# A nanobody against a betaproteobacterial cupin domain

The target is a cupin domain-containing protein from Betaproteobacteria, and the sequence here may be just one domain of it.

Target sequence: MVRRIVTIDNDQDRSFALADDHLQNPLLDPARPGFFRQKIWLTDSSPAVIHDLAWIDDVPELLEPLAGGSIFHIYQFPPDRVWLENIDAKKIASFYKSVNAEHAMQTEQNLHPYLQKTQTLDLCVILKGEISLILDKETVVLHEGDTVVQRATRHAWSNHSSTPCVIAISSHCAK

The binder is a nanobody of 113 residues.

Starting sequence: DVQLVESGGGLVQPGGSLRLSCAASESISNFNTMAWYRQGPGEQRELVAVIHIEGLTKYADSVKGRFTISRDNAKNMVYLLMSNLRPEDTAVYYCNRALRGPWGQGTQVTVSS

The predicted pose of the binder on its target:
Amino acid sequence: MVRRIVTIDNDQDRSFALADDHLQNPLLDPARPGFFRQKIWLTDSSPAVIHDLAWIDDVPELLEPLAGGSIFHIYQFPPDRVWLENIDAKKIASFYKSVNAEHAMQTEQNLHPYLQKTQTLDLCVILKGEISLILDKETVVLHEGDTVVQRATRHAWSNHSSTPCVIAISSHCAK
Amino acid sequence: DVQLVESGGGLVQPGGSLRLSCAASESISNFNTMAWYRQGPGEQRELVAVIHIEGLTKYADSVKGRFTISRDNAKNMVYLLMSNLRPEDTAVYYCNRALRGPWGQGTQVTVSS
């Protein structure tokens, strides 16, 4: 359960918490029990538009941000051993369809079931646990506090450990 | 989950006033902010006014100076006093916590010439 605080100034330039909530209803993947993705915030432009009370709240779940925008998520990846034995192509495709990202699937390679490629610059930090970043030519083991700059390359997140891994990812629309 | 029931909407002439009420099924003292939203025909829902538990307020530019939000934590009520109403204020008005769904039925406000 992810706590989110959103700040705002009142009309006298005094700041306060517009929201302080434990967020509910993260995106789940039925094929990976223990997986979740919690959307924290999104922008639809750069520079980000900060208006008084305006915000974007009715955007469907997306893997890639809106054009010119960004999305900040918290991910949890369960150990691969929890789901790998029962995975199939239909379940994988269903997940990517639910986030409008069937085009990101890399189904012609057997490196990992969730190998993907997005038109995004992803800024990542490992918040808890450990995970492997799967690339075509190498695998990089990551631990709490490690960072990744994912520059629109083919990749997968593979949790070879016995505990969940939590990752913060800010995805930015890229060309 | 908290049930929120909006009331007080209606048909009003331009320049008129209405007071909207929001009744909560449980204590709103547990919520840092309460808010009023509105959704006009074919429009996205927008946040109109917020009130923090300590009484701090913020208004959308379109309603600033015309609308007043208040909360009565003892009665579990939130209010929106709307004055100098304009046709563009026509919408279904909703009460909730800031930046939160799901939404109830709302209360219709219609400002017609």
């Amino acid at each position: 359960m992810v706590r989110r605080i959103v700040t705002i100034d009142n009309d006298q330039d005094r700041s306060f918490a517009l929201a302080d909530d434990h967020l509910q209803n993260p995106l789940l993947d039925p094929a990976r029990p223990g997986f979740f993705r919690q959307k924290i915030w999104l922008t639809d432009s750069s520079p980000a538009v900060i208006h008084d009370l305006a915000w974007i709240d009715d955007v469907p779940e997306l893997l890639e941000p809106l054009a010119g925008g960004s999305i900040f998520h918290i991910y949890q990846f369960p150990p691969d051993r929890v789901w790998l034995e029962n995975i199939d192509a239909k379940k994988i495709a269903s997940f990517y369809k639910s986030v409008n990202a069937e085009h990101a699937m890399q189904t012609e390679q057997n490196l990992h079931p969730y190998l993907q490629k997005t038109q995004t610059l992803d800024l990542c930090v490992i918040l808890k646990g450990e995970i492997s970043l799967i690339l075509d030519k190498e695998t990089v083991v990551l631990h709490e506090g490690d960072t990744v700059v994912q520059r629109a390359t083919r990749h997968a997140w593979s949790n070879h450990s016995s505990t969940p891994c939590v990752i913060a990812i800010s995805s930015h629309c890229a060309k | 989950d908290v049930q929120l029931v909006e009331s007080g909407g209606g048909l009003v002439q331009p320049g008129g006033s209405l007071r909207l009420s929001c009744a909560a099924s449980e204590s709103i003292s547990n919520f840092n902010t309460m808010a009023w939203y509105r959704q006009g025909p074919g429009e996205q829902r927008e946040l109109v006014a917020v009130i923090h538990i300590e009484g701090l307020t913020k208004y959308a530019d379109s309603v600033k100076g015309r609308f007043t939000i208040s909360r009565d934590n003892a009665k579990n009520m939130v209010y929106l006093l709307m004055s100098n109403l304009r046709p563009e204020d026509t919408a279904v008005y909703y009460c909730n916590r800031a930046l939160r769904g799901p939404w109830g039925q709302g209360t219709q406000v219609t400002v017609s010439s």

The site on the target combines strand residues between Arg4 and His22, the loop residues Asp11 and Gln24, Trp41 on another strand, and a helical stretch from Ala54 to Asp58. It mixes exposed hydrophobic side chains, such as Phe16 and Leu18, with several aspartates. Numbering is sequential along each chain, so nanobody positions follow no antibody scheme.

Every structure and every effect on binding described here is computed, not measured. Each variant is compared with the parent sequence, meaning the best design up to that point.

## Around the target's Leu18

The R97K/A98V change in CDR3 seems to hurt predicted binding. In the parent sequence, the binder's Arg97 forms a salt bridge with the target's Asp21, and Ala98 rests against the target's Leu18. The variant cannot be docked with confidence, so its contacts are unknown. Lysine keeps the charge but has less reach, while valine adds branched bulk beside Leu18. Either could be responsible, and neither mutation is kept.

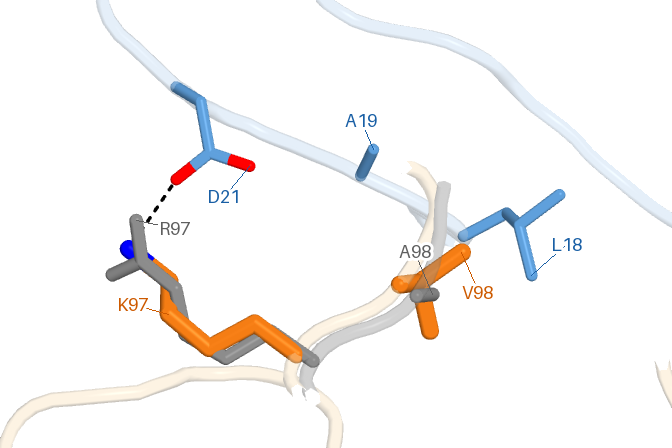
R97K/A98V near the target's Leu18, Ala19 and Asp21, with old side chains in gray, new ones in orange and target residues in blue. Throughout, dashed lines are the polar contacts of just the one model drawn; the text counts only contacts that most of the models share.

When V50P/A98G is modeled, the complex with the target is stabilized. In CDR2, Val50 lies against the target's Leu18, whereas proline reaches both Leu18 and Phe16. In CDR3, Gly98 only grazes Leu18 and Ala19. Elsewhere, the binder's Thr33 loses its hydrogen bond to the Leu18 backbone, and Lys58 leaves the target's Asp52 and trades its salt bridge with Asp11 for one with Asp9. The nanobody appears to settle a little differently, perhaps through broader hydrophobic contact at 50, reduced bulk at 98, or both. This becomes the parent sequence.

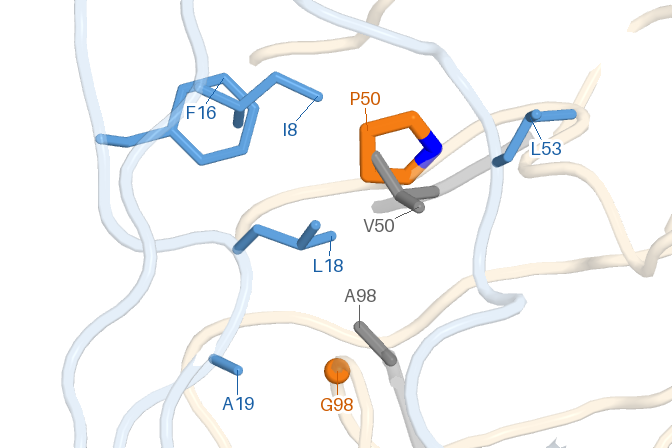
V50P/A98G with the target's Ile8, Phe16, Leu18, Ala19 and Leu53.

## From the Asp9 strand to the Asp57 helix

The K58W variant, in CDR2, is predicted to be strongly detrimental. The binder's Lys58 runs along the target's Ile8 and Asn10 and pairs its charge with Asp9. With tryptophan, no reliable binding mode emerges. A rigid, neutral ring system is probably a poor substitute for a flexible cation on this acidic surface, and the lysine stays.

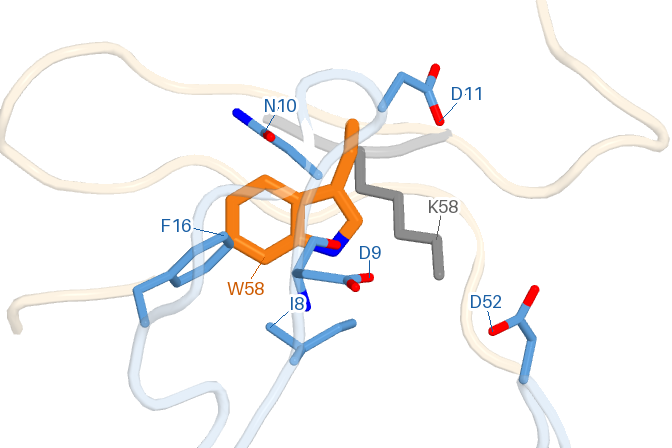
K58W laid onto the pose of the parent sequence, with the target's Ile8, Asp9, Asn10, Asp11, Phe16 and Asp52.

With G101S, the predicted affinity of the binder for the target rises. Gly101, in CDR3, makes only glancing contact with Asp57 in the target's helix, while serine donates a hydrogen bond to it. A hydroxyl is a natural partner for a carboxylate and adds little bulk, which plausibly accounts for the gain. Ser101 is carried forward.

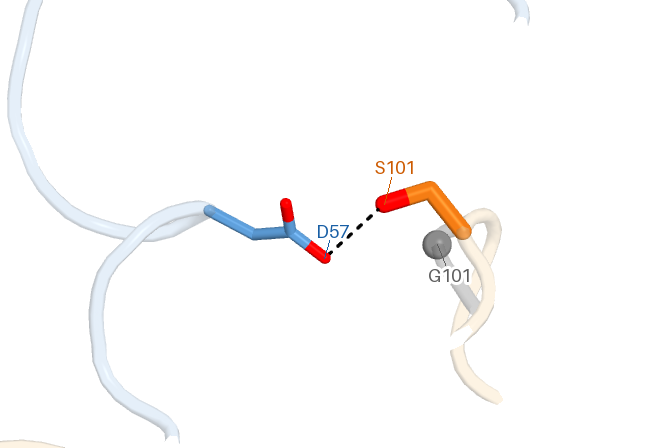
G101S beside the target's Asp57.

Against the parent sequence, G98I computes as strongly negative for binding. Isoleucine presses on the target's Leu18 and Ala19, which glycine hardly reaches, and the interface rearranges. The binder's Leu47 loses Leu18 and Pro50 loses Phe16, while Thr33 moves its hydrogen bond from the backbone of Ala17 to that of Leu18. New polar links, from the Leu47 backbone to the target's Asp52 and from Lys58 to Asp11, evidently do not compensate. The likely reading is that bulk at 98 props the nanobody away from better packing elsewhere, which would also fit the earlier valine. Gly98 remains.

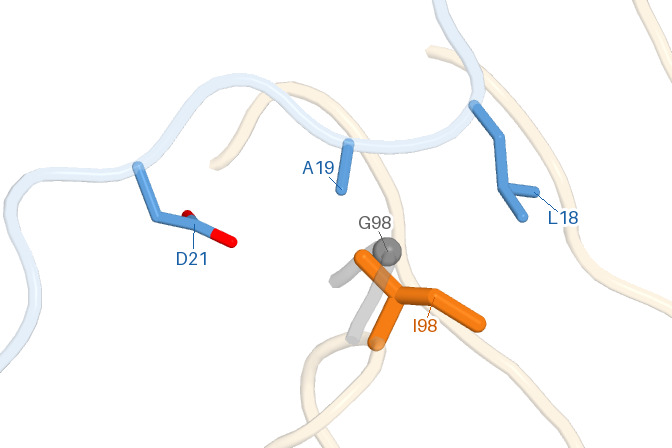
G98I with the target's Leu18, Ala19 and Asp21.

## CDR2 and CDR3 at the acidic edges

The L56G/K58R/S101V change seems to help predicted binding. The binder's Gly56 gives up the leucine's contact with the target's Phe16 and just brushes Asn10. Arg58 lies along Ile8, Asn10 and Asp11, without the lysine's salt bridge to Asp9. Val101 rests against Asp57 in place of the serine's hydrogen bond, and the binder's Trp103 also loses a hydrogen bond to that aspartate.

In return, the backbones of the binder's Thr57 and Tyr59 form hydrogen bonds with the target's Asp11, the first of them backbone to backbone. A closer fit of CDR2 against this loop may outweigh the losses, though no single mutation can take the credit. All three enter the parent sequence.

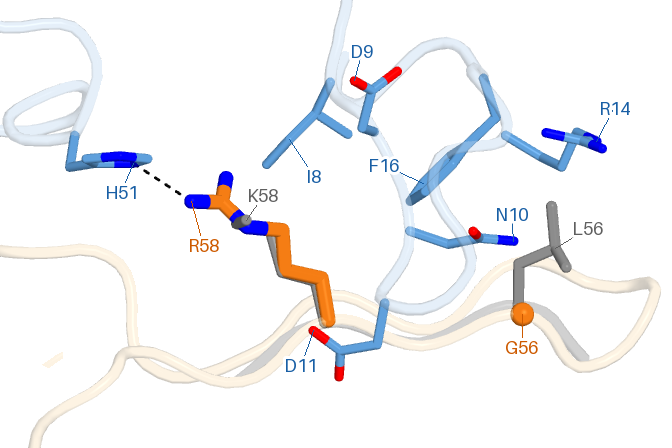
K58R and L56G with the target's Ile8, Asp9, Asn10, Asp11, Arg14, Phe16 and His51.

When V101L is modeled, the complex is essentially unaffected. The binder's leucine lies against the target's Asp57 just as valine does. The position appears to have room for another carbon but offers it no new partner, so Val101 is retained.

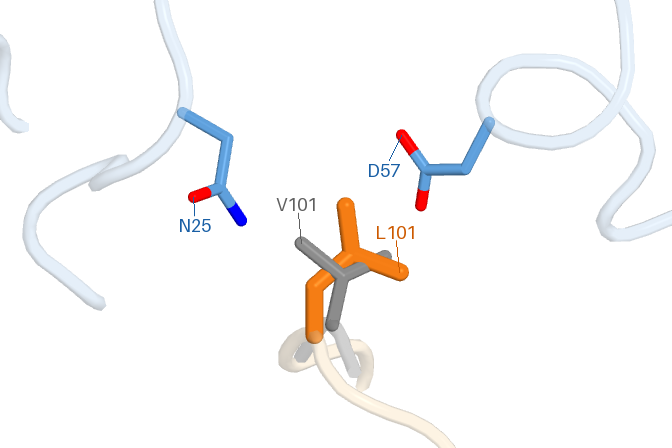
V101L with the target's Asn25 and Asp57.

The computed verdict on R58Y is that it is strongly detrimental. The binder's Arg58 stretches across the target's Ile8, Asn10 and Asp11, and the tyrosine variant has no dependable bound structure. As with tryptophan, a neutral aromatic ring probably matches neither the shape nor the charge of this surface. The arginine stays.

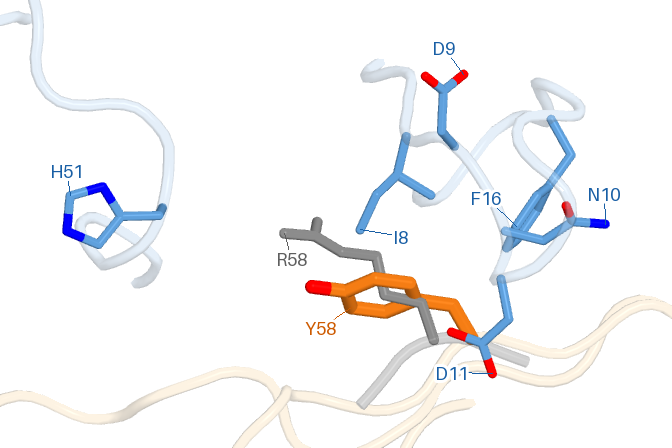
R58Y with the target's Ile8, Asp9, Asn10, Asp11, Phe16 and His51.

With R58A/L99Y, predicted affinity falls sharply. In the parent sequence, the binder's Leu99 sits against the target's Trp41 and makes a backbone hydrogen bond to Arg4. Tyrosine might crowd that spot, while alanine removes most of the side chain that spans the target's Ile8, Asn10 and Asp11. No convincing complex is obtained, and the two effects cannot be separated. Both mutations are dropped.

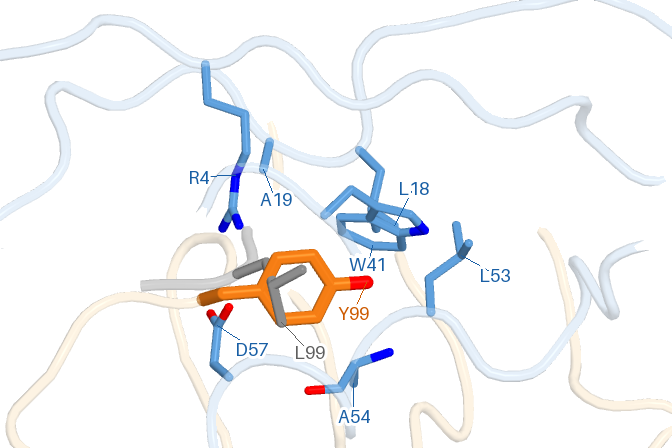
L99Y with the target's Arg4, Leu18, Ala19, Trp41, Leu53, Ala54 and Asp57.

## The central strands and their flanks

Compared with the parent sequence, R100Y computes as flat for binding. The binder's Arg100, in CDR3, both leans on the target's Asp21 and forms a salt bridge with it. Tyrosine gives up the charge pair but keeps the contact and extends it to Gln24. The added surface may offset the loss, or the salt bridge may be worth little when the binder's Arg97 can also pair with Asp21. Arg100 stays in place.

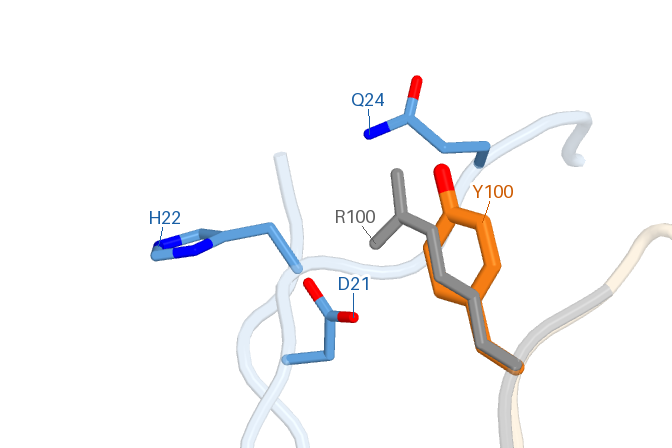
R100Y with the target's Asp21, His22 and Gln24.

The T33I/L99Q change seems to hurt predicted binding badly. In CDR1, Thr33 touches the target's Phe16 and Leu18 and hydrogen-bonds to the backbone of Ala17. Isoleucine has no hydroxyl to offer that backbone, and glutamine at 99 replaces a hydrophobic partner of the target's Trp41 with a polar amide. Either could be costly, but the variant's placement is too uncertain to say which. It is set aside.

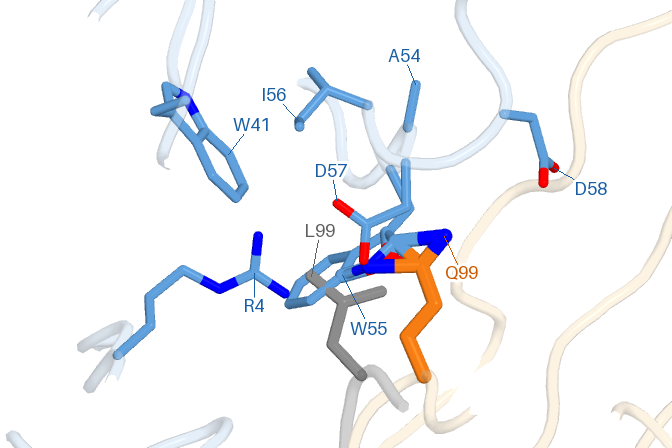
L99Q with the target's Arg4, Trp41 and the stretch from Ala54 to Asp58.

When H52V/Y59N is modeled, the complex is greatly destabilized. Both positions are in CDR2, where His52 lies against the target's Phe16 and the Tyr59 backbone bonds to Asp11. The variant gives no trustworthy arrangement of the two proteins. Valine may cover Phe16 less well than a flat imidazole does. Asparagine could in principle keep the backbone bond, so any harm at 59 would probably be indirect, through the local conformation. The parent sequence is unchanged.

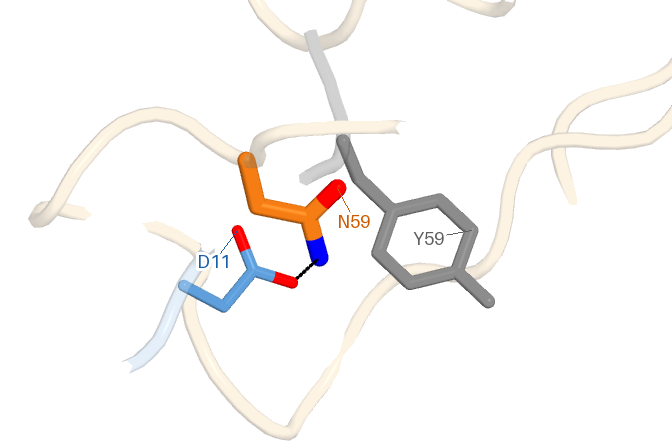
Y59N beside the target's Asp11.

## The surface from Ile8 to Asp11

R58L/R100T is predicted to be strongly detrimental. The binder's Leu58 touches the same target residues as arginine, namely Ile8, Asn10 and Asp11, and Thr100 replaces the salt bridge to Asp21 with a hydrogen bond. Two positive charges are thus removed from an acidic site. The tolerance for tyrosine at 100 points suspicion toward 58, although threonine is much smaller than tyrosine and may contribute. Neither mutation is adopted.

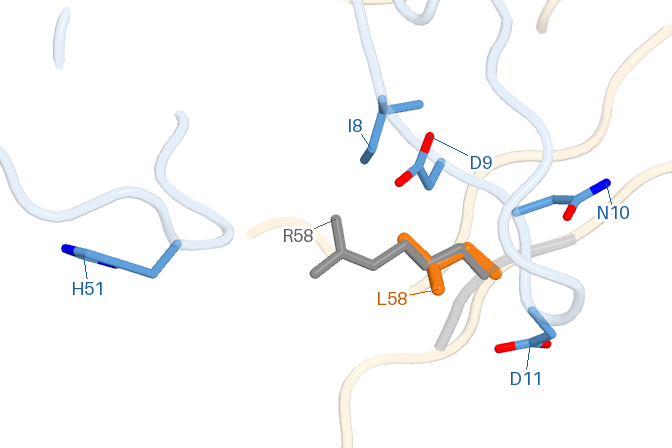
R58L with the target's Ile8, Asp9, Asn10, Asp11 and His51.

With T33G/R58K, the expected affinity drops steeply. The binder's Gly33 loses the threonine's packing and hydrogen bond, barely reaching the target's Ala17 and Leu18, and Leu47 also comes away from Leu18. Lys58 keeps the charge and the same neighbors as arginine. Since lysine served in earlier parent sequences, the weakened contact around Leu18 is the likelier cause, but this pair cannot establish that. Thr33 and Arg58 are retained.

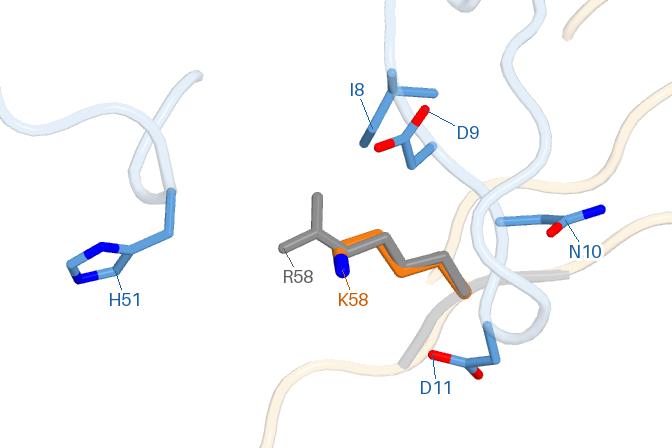
R58K with the target's Ile8, Asp9, Asn10, Asp11 and His51.

Relative to the parent sequence, R58M computes as strongly negative for binding. The binder's methionine still lies along the target's Ile8, Asn10 and Asp11, so the contacts alone do not explain the drop. It is long and flexible like arginine, but neutral. This suggests that positive charge near the target's Asp9 and Asp11 matters even without a modeled salt bridge, which fits every neutral residue tried here. Arg58 is kept.

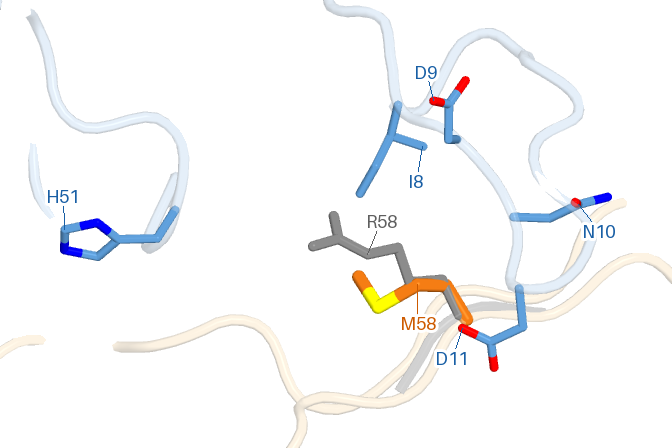
R58M with the target's Ile8, Asp9, Asn10, Asp11 and His51.

## What the target asks of a binder

The best design differs from the starting sequence by V50P/L56G/K58R/A98G/G101V. It is predicted to bind far better, with a confidently modeled interface.

Final sequence: DVQLVESGGGLVQPGGSLRLSCAASESISNFNTMAWYRQGPGEQRELVAPIHIEGGTRYADSVKGRFTISRDNAKNMVYLLMSNLRPEDTAVYYCNRGLRVPWGQGTQVTVSS

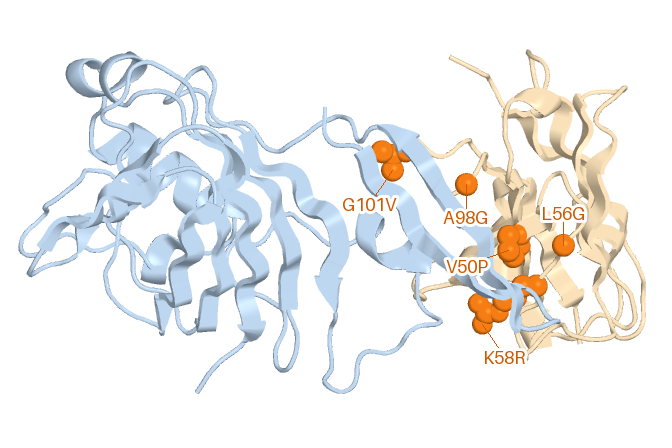
The whole final complex, with the target in pale blue, the binder in pale orange and the side chains that differ from the start as orange spheres.

The predictions favor close packing over the target's Phe16 and Leu18, supplied by the binder's Thr33, Leu47, Pro50 and His52, with Thr33 also bonding to the Ala17 backbone. They favor a very small residue at binder position 98, where isoleucine makes more local contact but disturbs that packing. The binder's Leu99 covers the target's Trp41 and looks worth keeping, although it, Thr33 and His52 were only ever changed alongside other residues.

At the target's Asp9 to Asp11 segment, the predictions favor a long, positively charged side chain at binder position 58, arginine in the best design. Backbone hydrogen bonds from the binder's Thr57 and Tyr59 and a salt bridge from Lys64 all engage Asp11. On the other flank, the binder's Arg97 and Arg100 pair with Asp21, while the framework residues Tyr37, Gln44 and Trp103 meet the target's helix at Ala54 and Trp55.

There is some latitude in CDR3. Tyrosine does about as well as arginine at 100, and at 101, facing the target's Asp57, serine improves on glycine and leucine matches valine. The changes most clearly disfavored are branched bulk at binder position 98 and a neutral side chain at 58, whether aromatic or flexible.